A glutamate set in a strand, right next to a tryptophan, marks the site that this nanobody addresses on a DUF4288 domain-containing protein from Xanthomonadales. Around it lie more strand residues, many of them hydrophobic, and a helix bearing an aspartate.

The target sequence is: MNNFIFHTYMVGRYYPEREDVWEENIRIYKAVSLEAARSRAMVDATADEIVYQTADGYELSWKVYSISLIKELIDDALDGVEVFSRSLLNNEAKSLQRKIEP

The starting nanobody is: QVQLVESGGGSVQPGGSLRLSCVVSGYSISDLAIGWFRQVPGKGLEWVSGIAPRIDVIYYADSVKGRFTISQDNAKNTVYLQMNSLKPEDTAMYYCAARFGFRPRIQLMEYWGKGTQVTVSS

A model of the two together, with the target as the first chain:
């Protein structure tokens, strides 16, 4: 079995309408095939869908937006293995950086 | 590493109030989803309330809506749970937990406090 690395985007949509909110996650699936791994990734992402009633009177609905294969790893030795990379322009990198409080 | 410390638990009579605190270190609460969960001995964890500060969203379980209020103090990196009109069924160990993201779901929470006991009895 191989390891398959999947990238999932979740989108949160409001009713009444407000600006959408987003989450992304990256998950590893050990599976016999890409098709089996993709099926598991879709099941997990769908199970993570939820509708909240917010305290200020909105309905916030979280749905799967996309699921993409990042890569397949043939080897079970994962120490030091790159599972994800992304090219970023300077402004993109600055927008994504988080502040860490000591 | 993100660490969470609960405090403010105790014993009160029915109808009383308590304020729980969850002090977070190692990361800003403004970028986390933070939730309060509780556990009665011999039962599973139950979600109580959550806050996602970056998107300005607060959530409550139906069982506490109108009685409990979640809030934050960014300067102290602290989340609070004000518990009013307490009932015997609110007796539980209360935990705060955090994850990166916006959805404070029990299976997604990454960091947990050790808990603070709340006891409501005559």
């Amino acid at each position: 079995m191989n390891n398959f690395i999947f990238h999932t985007y979740m989108v949160g949509r409001y009713y009444p309408e407000r600006e959408d909110v987003w989450e992304e996650n990256i998950r590893i699936y050990k599976a016999v095939s890409l098709e089996a791994a993709r099926s598991r990734a879709m099941v997990d992402a769908t199970a993570d869908e939820i509708v909240y009633q917010t305290a200020d009177g909105y309905e916030l609905s979280w749905k799967v937006y996309s699921i993409s294969l990042i890569k397949e790893l043939i080897d079970d030795a994962l120490d030091g293995v790159e599972v994800f990379s992304r090219s970023l322009l300077n402004n993109e990198a600055k927008s994504l950086q988080r502040k860490i409080e000591p | 590493q993100v660490q969470l410390v609960e405090s403010g638990g105790g014993s009160v009579q029915p109808g009383g109030s308590l304020r729980l605190s969850c002090v977070v270190s190692g990361y800003s609460i403004s970028d986390l989803a933070i939730g309060w969960f509780r556990q009665v001995p011999g039962k599973g964890l139950e979600w109580v309330s959550g806050i996602a500060p970056r998107i300005d969203v607060i959530y409550y379980a139906d069982s506490v809506k109108g009685r409990f209020t979640i809030s934050q103090d960014n300067a102290k990196n602290t989340v609070y749970l004000q518990m009013n009109s307490l009932k015997p069924e609110d007796t539980a160990m209360y935990y705060c937990a955090a994850r990166f993201g916006f959805r404070p779901r029990i299976q997604l929470m990454e960091y947990w406090g050790k808990g603070t006991q709340v006891t409501v009895s005559s």

Every structure and binding outcome here is computed, and none is measured. Residues are numbered sequentially along each chain, with no antibody scheme. Each mutant is compared with the baseline, the best design so far.

What does P104L do in the binder's CDR3? Predicted binding is essentially unchanged, and the starting design remains the baseline. The proline only grazes target Y52, whereas the leucine makes a backbone hydrogen bond to it, and binder R103 gains contact with target I50. The contacts do not explain why these additions bring no benefit.

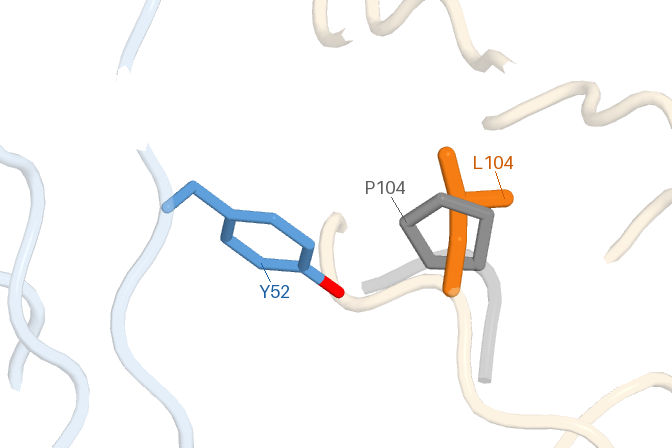
P104L beside target Y52, with the old side chain in gray, the new one in orange and the target in blue. Here and below, any dashes link polar atoms that lie close in one sampled model; the discussion ignores those that don't recur across predictions.

How does a mutant with G26L in CDR1 and F102N in CDR3 fare? Predicted binding is improved, and both swaps enter the baseline. Position 26 gives up a faint contact with target E101 and P102. Binder N102 keeps the phenylalanine's backbone hydrogen bond to target E23 and its contact with W62, but replaces packing against W22 and E23 with a hydrogen bond to the W22 backbone. In CDR2, I55 now reaches target W62 and V57 reaches target L60. A small amide may suit this strand better than a ring, though neither swap is tested alone.

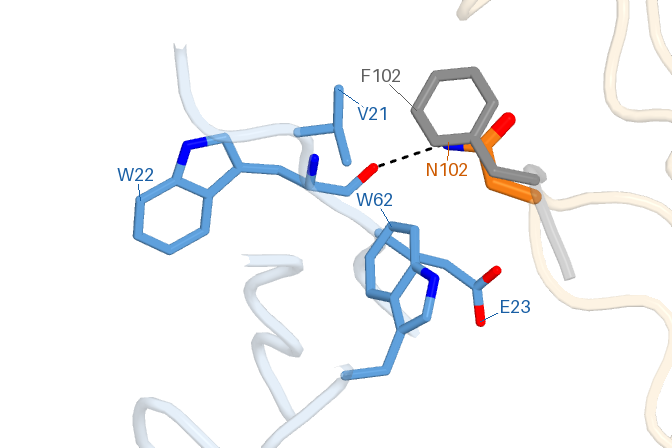
F102N with target V21, W22, E23 and W62.

What follows from V57P in CDR2 together with P104G? Predicted binding is greatly reduced, and both are dropped. In the baseline, V57 rests against target T54 and L60, and P104 against target Y52. The mutant cannot be placed reliably on the target. Proline may distort CDR2 and glycine may loosen CDR3, but their effects cannot be separated.

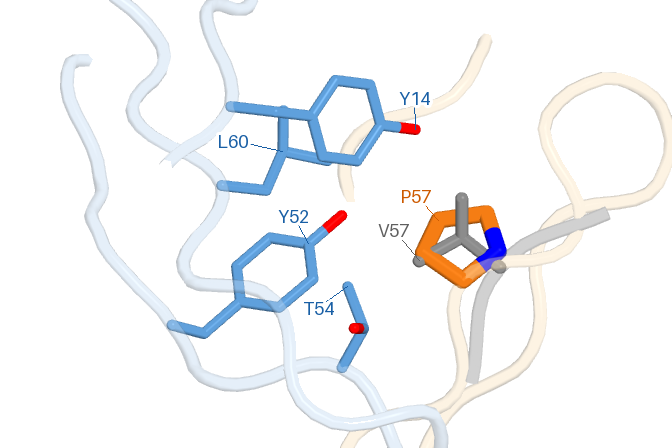
V57P with target Y14, Y52, T54 and L60.

What if CDR3 takes two glutamates, Q107E and L108E? The pair reduces predicted binding and is set aside. Position 107 loses its hydrogen bond to target D48. Position 108, which lay against D48, now forms a salt bridge with target R27 but brings negative charge near target E23 and D48. Binder R105 exchanges its bond to the D48 backbone for packing and a salt bridge. Repulsion and lost hydrogen bonds plausibly outweigh the new charge pairs.

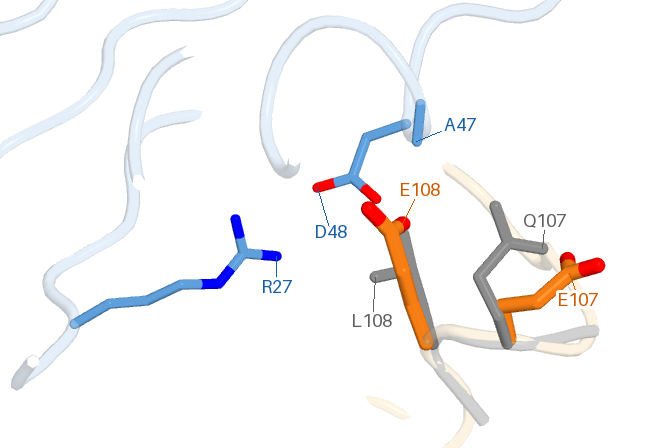
Q107E and L108E with target R27, A47 and D48.

How do Y59E in CDR2 and R103S in CDR3 work together? Predicted binding is reduced, so the baseline stands. Binder R103 lies against target M10 and W62, holds E23 by a salt bridge and a backbone hydrogen bond, and bonds to the D48 backbone. Serine merely brushes target E23 and I50. Binder E59 still meets target Y52 but loses L60. The pose shifts, parting binder W47 from Y52 and breaking the bonds from binder R105 to the target backbone at A47 and D48. Serine may be too small for this spot, although the glutamate could share the blame.

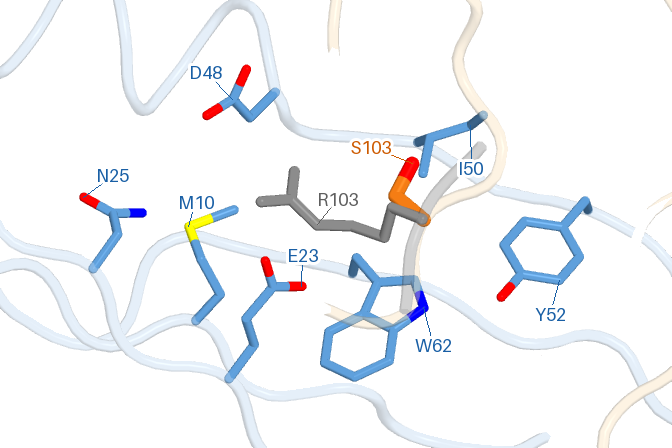
R103S with target M10, E23, N25, D48, I50, Y52 and W62.

What about Y59L with L108D? Predicted binding stays about level, and neither swap is kept. Binder L59 retains contact with target Y52 and meets T54 instead of L60, while D108 puts a like charge beside target D48, where leucine had packed. Binder R103 gains a salt bridge to D48, and both it and R105 settle against that residue. Meanwhile, binder W47, V57 and R103 lose touch with target Y52, T54 and M10, respectively. Gains and losses may simply cancel.

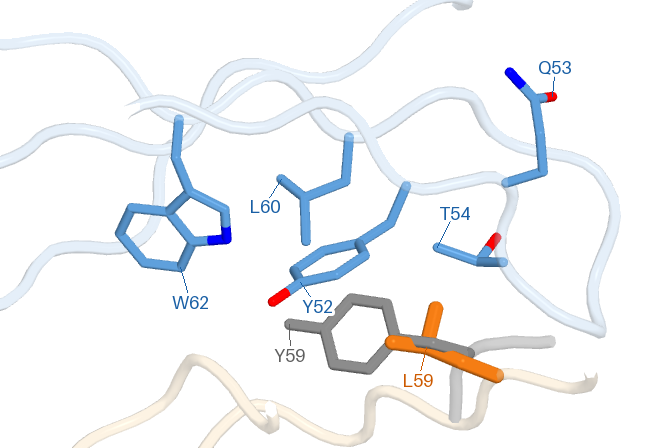
Y59L with target Y52, Q53, T54, L60 and W62.

What happens with N102R and L108F? Predicted binding is sharply reduced, and the mutant is discarded. In the baseline, N102 hydrogen bonds to target W22 and E23 and touches W62, while L108 sits against target D48. With both side chains enlarged, no dependable arrangement emerges, so crowding is only a guess.

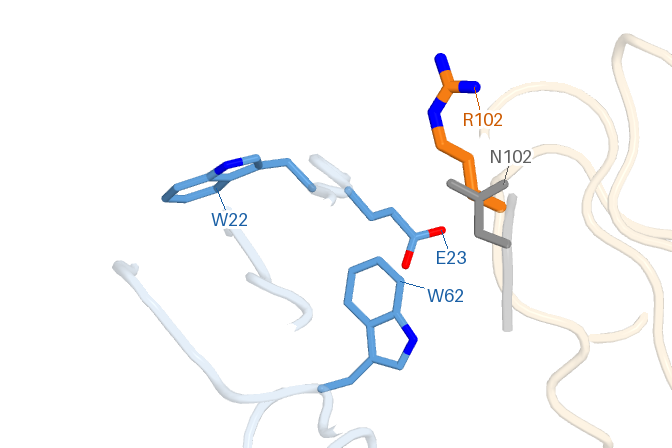
N102R, from the double mutant, with target W22, E23 and W62.

And N102R alone? Predicted binding is reduced, and asparagine stays. The placement is again uncertain, but a long, charged side chain presumably cannot reproduce the short amide's bond to the target W22 backbone, even with acidic E23 nearby. The milder drop suggests that L108F adds harm of its own in the double mutant.

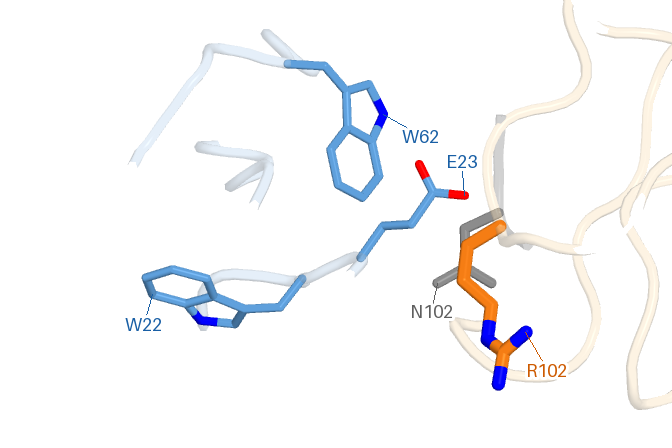
N102R alone, with target W22, E23 and W62.

What comes of pairing R99S in CDR3 with the reversal N102F? Predicted binding is greatly reduced, and neither is carried forward. The swaps remove the salt bridge from binder R99 to target E23 and the amide that bonds to target W22, and no trustworthy complex results. The starting design forms an interface with F102, which casts suspicion on losing R99, though that swap is not isolated.

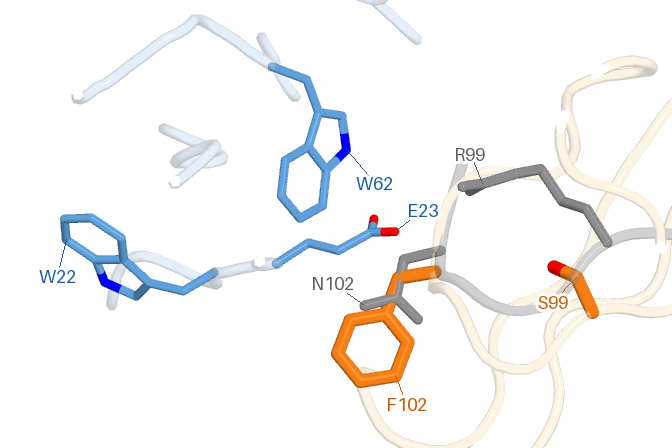
R99S and N102F with target W22, E23 and W62.

What is the effect of R103I? It improves predicted binding and joins the baseline. Isoleucine gives up the salt bridge to target E23 and the bond to the D48 backbone, yet keeps the backbone hydrogen bond to E23 and nestles against M10, E23 and W62. Binder R105 now leans on D48 instead of bonding to its backbone. Read alongside the serine mutant, this suggests that position 103 needs nonpolar bulk more than charge.

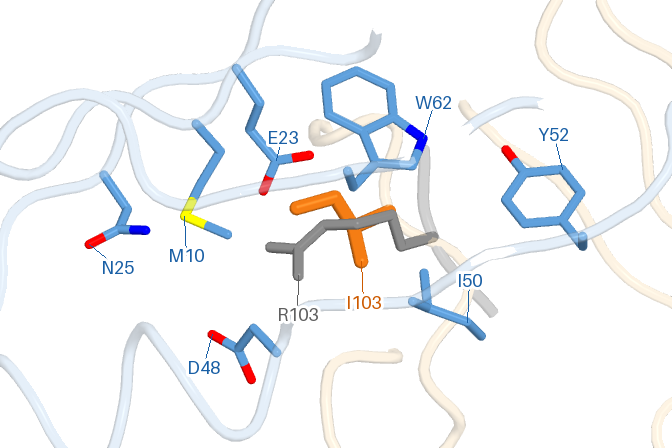
R103I with target M10, E23, N25, D48, I50, Y52 and W62.

How does the design respond to Y59G? Predicted binding is improved, making this mutant the baseline. The tyrosine lay against target Y52, whereas glycine only skims Y52, Q53 and T54. Other binder residues gain, however: V57 meets Y52, framework Y60 forms a hydrogen bond with Q53 from backbone to backbone, and framework K65 rests on Q53. Removing the ring probably lets the two backbones draw together.

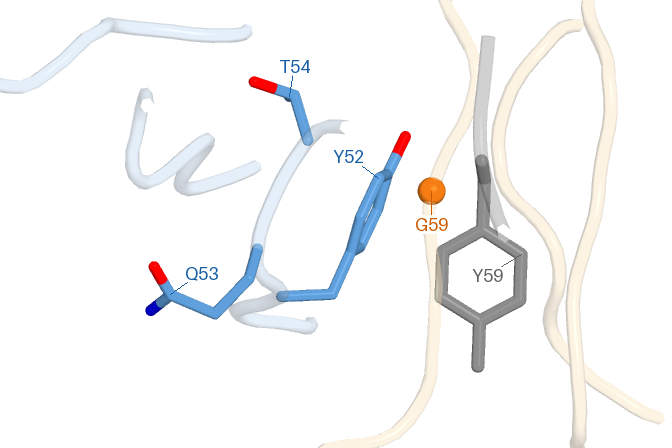
Y59G with target Y52, Q53 and T54.

What does I55S do in CDR2? Predicted binding is strongly reduced, so isoleucine remains. It covers target V21 and W62, while serine makes no lasting contact. A new contact between binder F100 and target R98 apparently cannot make up for uncovering this hydrophobic patch.

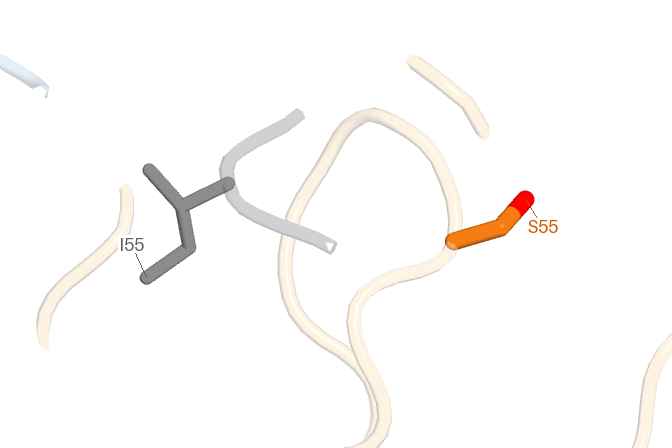
I55S, with the old binder laid onto the new pose and no target residue close enough to be drawn.

Where does G59N lead? It reduces predicted binding, and glycine is retained. Asparagine presses on target Y52 more than glycine does, but binder W47 loses that residue, and binder Y60 and K65 lose their hold on target Q53. This fits the idea that a side chain here keeps the backbones apart.

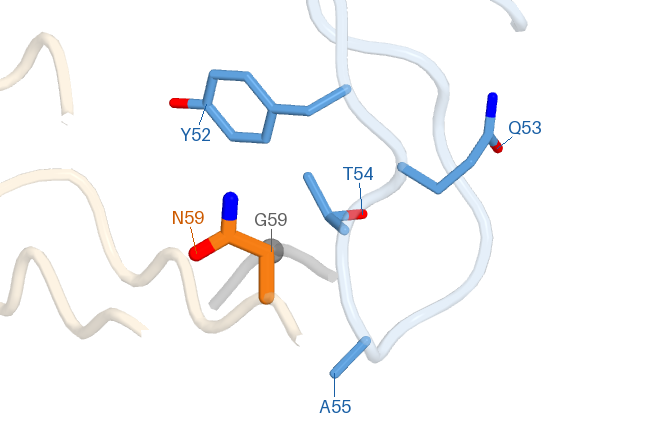
G59N with target Y52, Q53, T54 and A55.

What about Y27R in CDR1? Predicted binding is effectively unchanged, and the baseline holds. Neither tyrosine nor arginine engages the target consistently, although Y27 touches target I100 in the starting design.

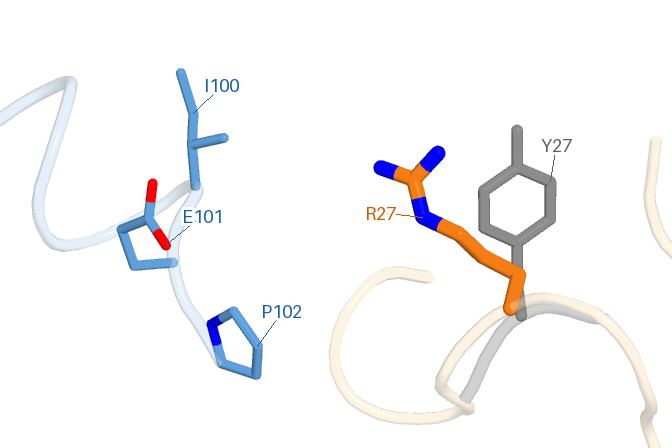
Y27R with target I100, E101 and P102.

How does G59P fare? Predicted binding is greatly reduced, and the swap is rejected. Glycine sits lightly along target Y52 to T54, but the proline mutant has no reliable placement. Its rigid ring may prevent the backbone shape that lets binder I58 and Y60 pair with the target.

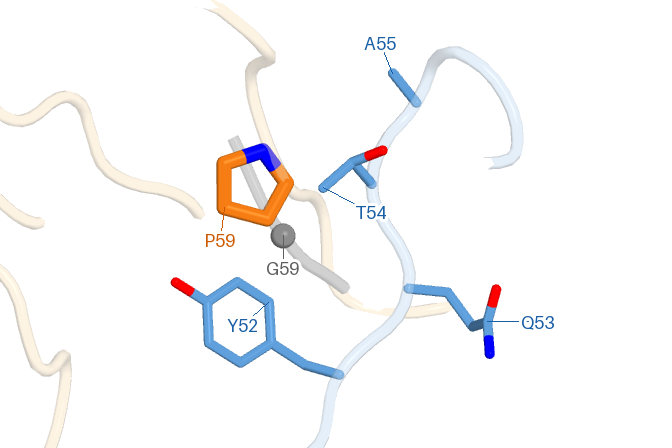
G59P with target Y52, Q53, T54 and A55.

What does Y27H bring? Predicted binding is much the same, so tyrosine stays. Histidine likewise finds no stable partner, suggesting that this position lies outside the working interface.

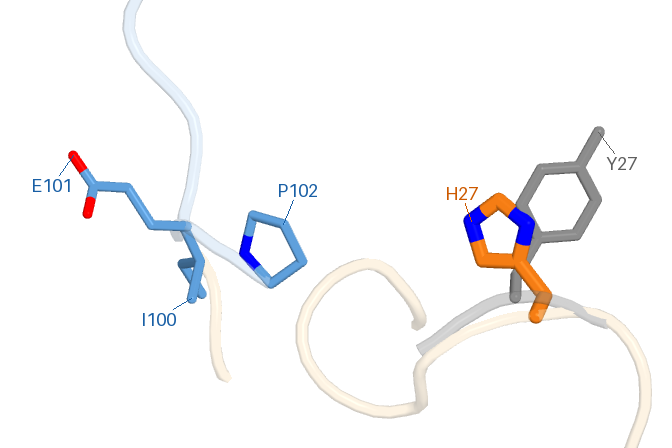
Y27H with target I100, E101 and P102.

The best design carries G26L, Y59G, F102N and R103I. Its predicted binding is greatly improved over the start, and its interface is modelled with confidence.

Its sequence is: QVQLVESGGGSVQPGGSLRLSCVVSLYSISDLAIGWFRQVPGKGLEWVSGIAPRIDVIGYADSVKGRFTISQDNAKNTVYLQMNSLKPEDTAMYYCAARFGNIPRIQLMEYWGKGTQVTVSS

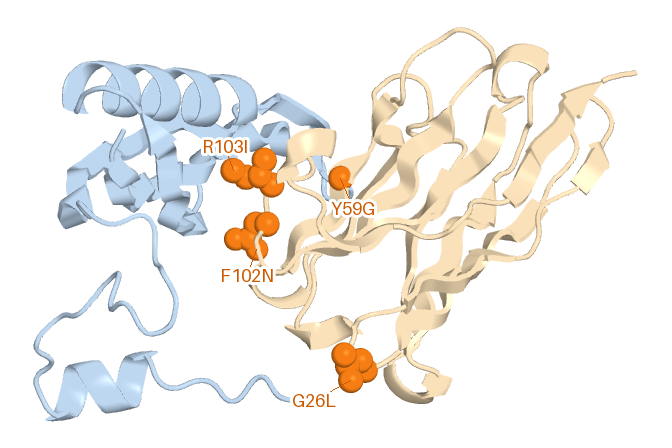
The whole final complex, with the target in pale blue, the binder in pale orange and side chains that differ from the start as orange spheres.

The predictions favor a binder that combines backbone hydrogen bonds with compact hydrophobic packing. In CDR3, that means a small amide at 102 for the target W22 backbone, a branched nonpolar residue at 103 against target M10 and W62, and probably arginine at 99 for target E23. Binder P104 covers target I50 and Y52, while binder R105, Q107 and L108 meet the target helix at A47 and D48.

In CDR2, they favor hydrophobic side chains at 55, for target V21 and W62, and at 57, for target Y52 and L60. Glycine at 59 appears to let binder Y60 pair with target Q53, alongside the pairing of binder I58 with target A55. They disfavor serine at 55, asparagine or proline at 59 and arginine at 102. On the weaker evidence of paired swaps, they also argue against proline at 57, serine at 99 or 103, glycine at 104, phenylalanine at 108, and glutamates at 107 and 108 beside the target's acidic residues.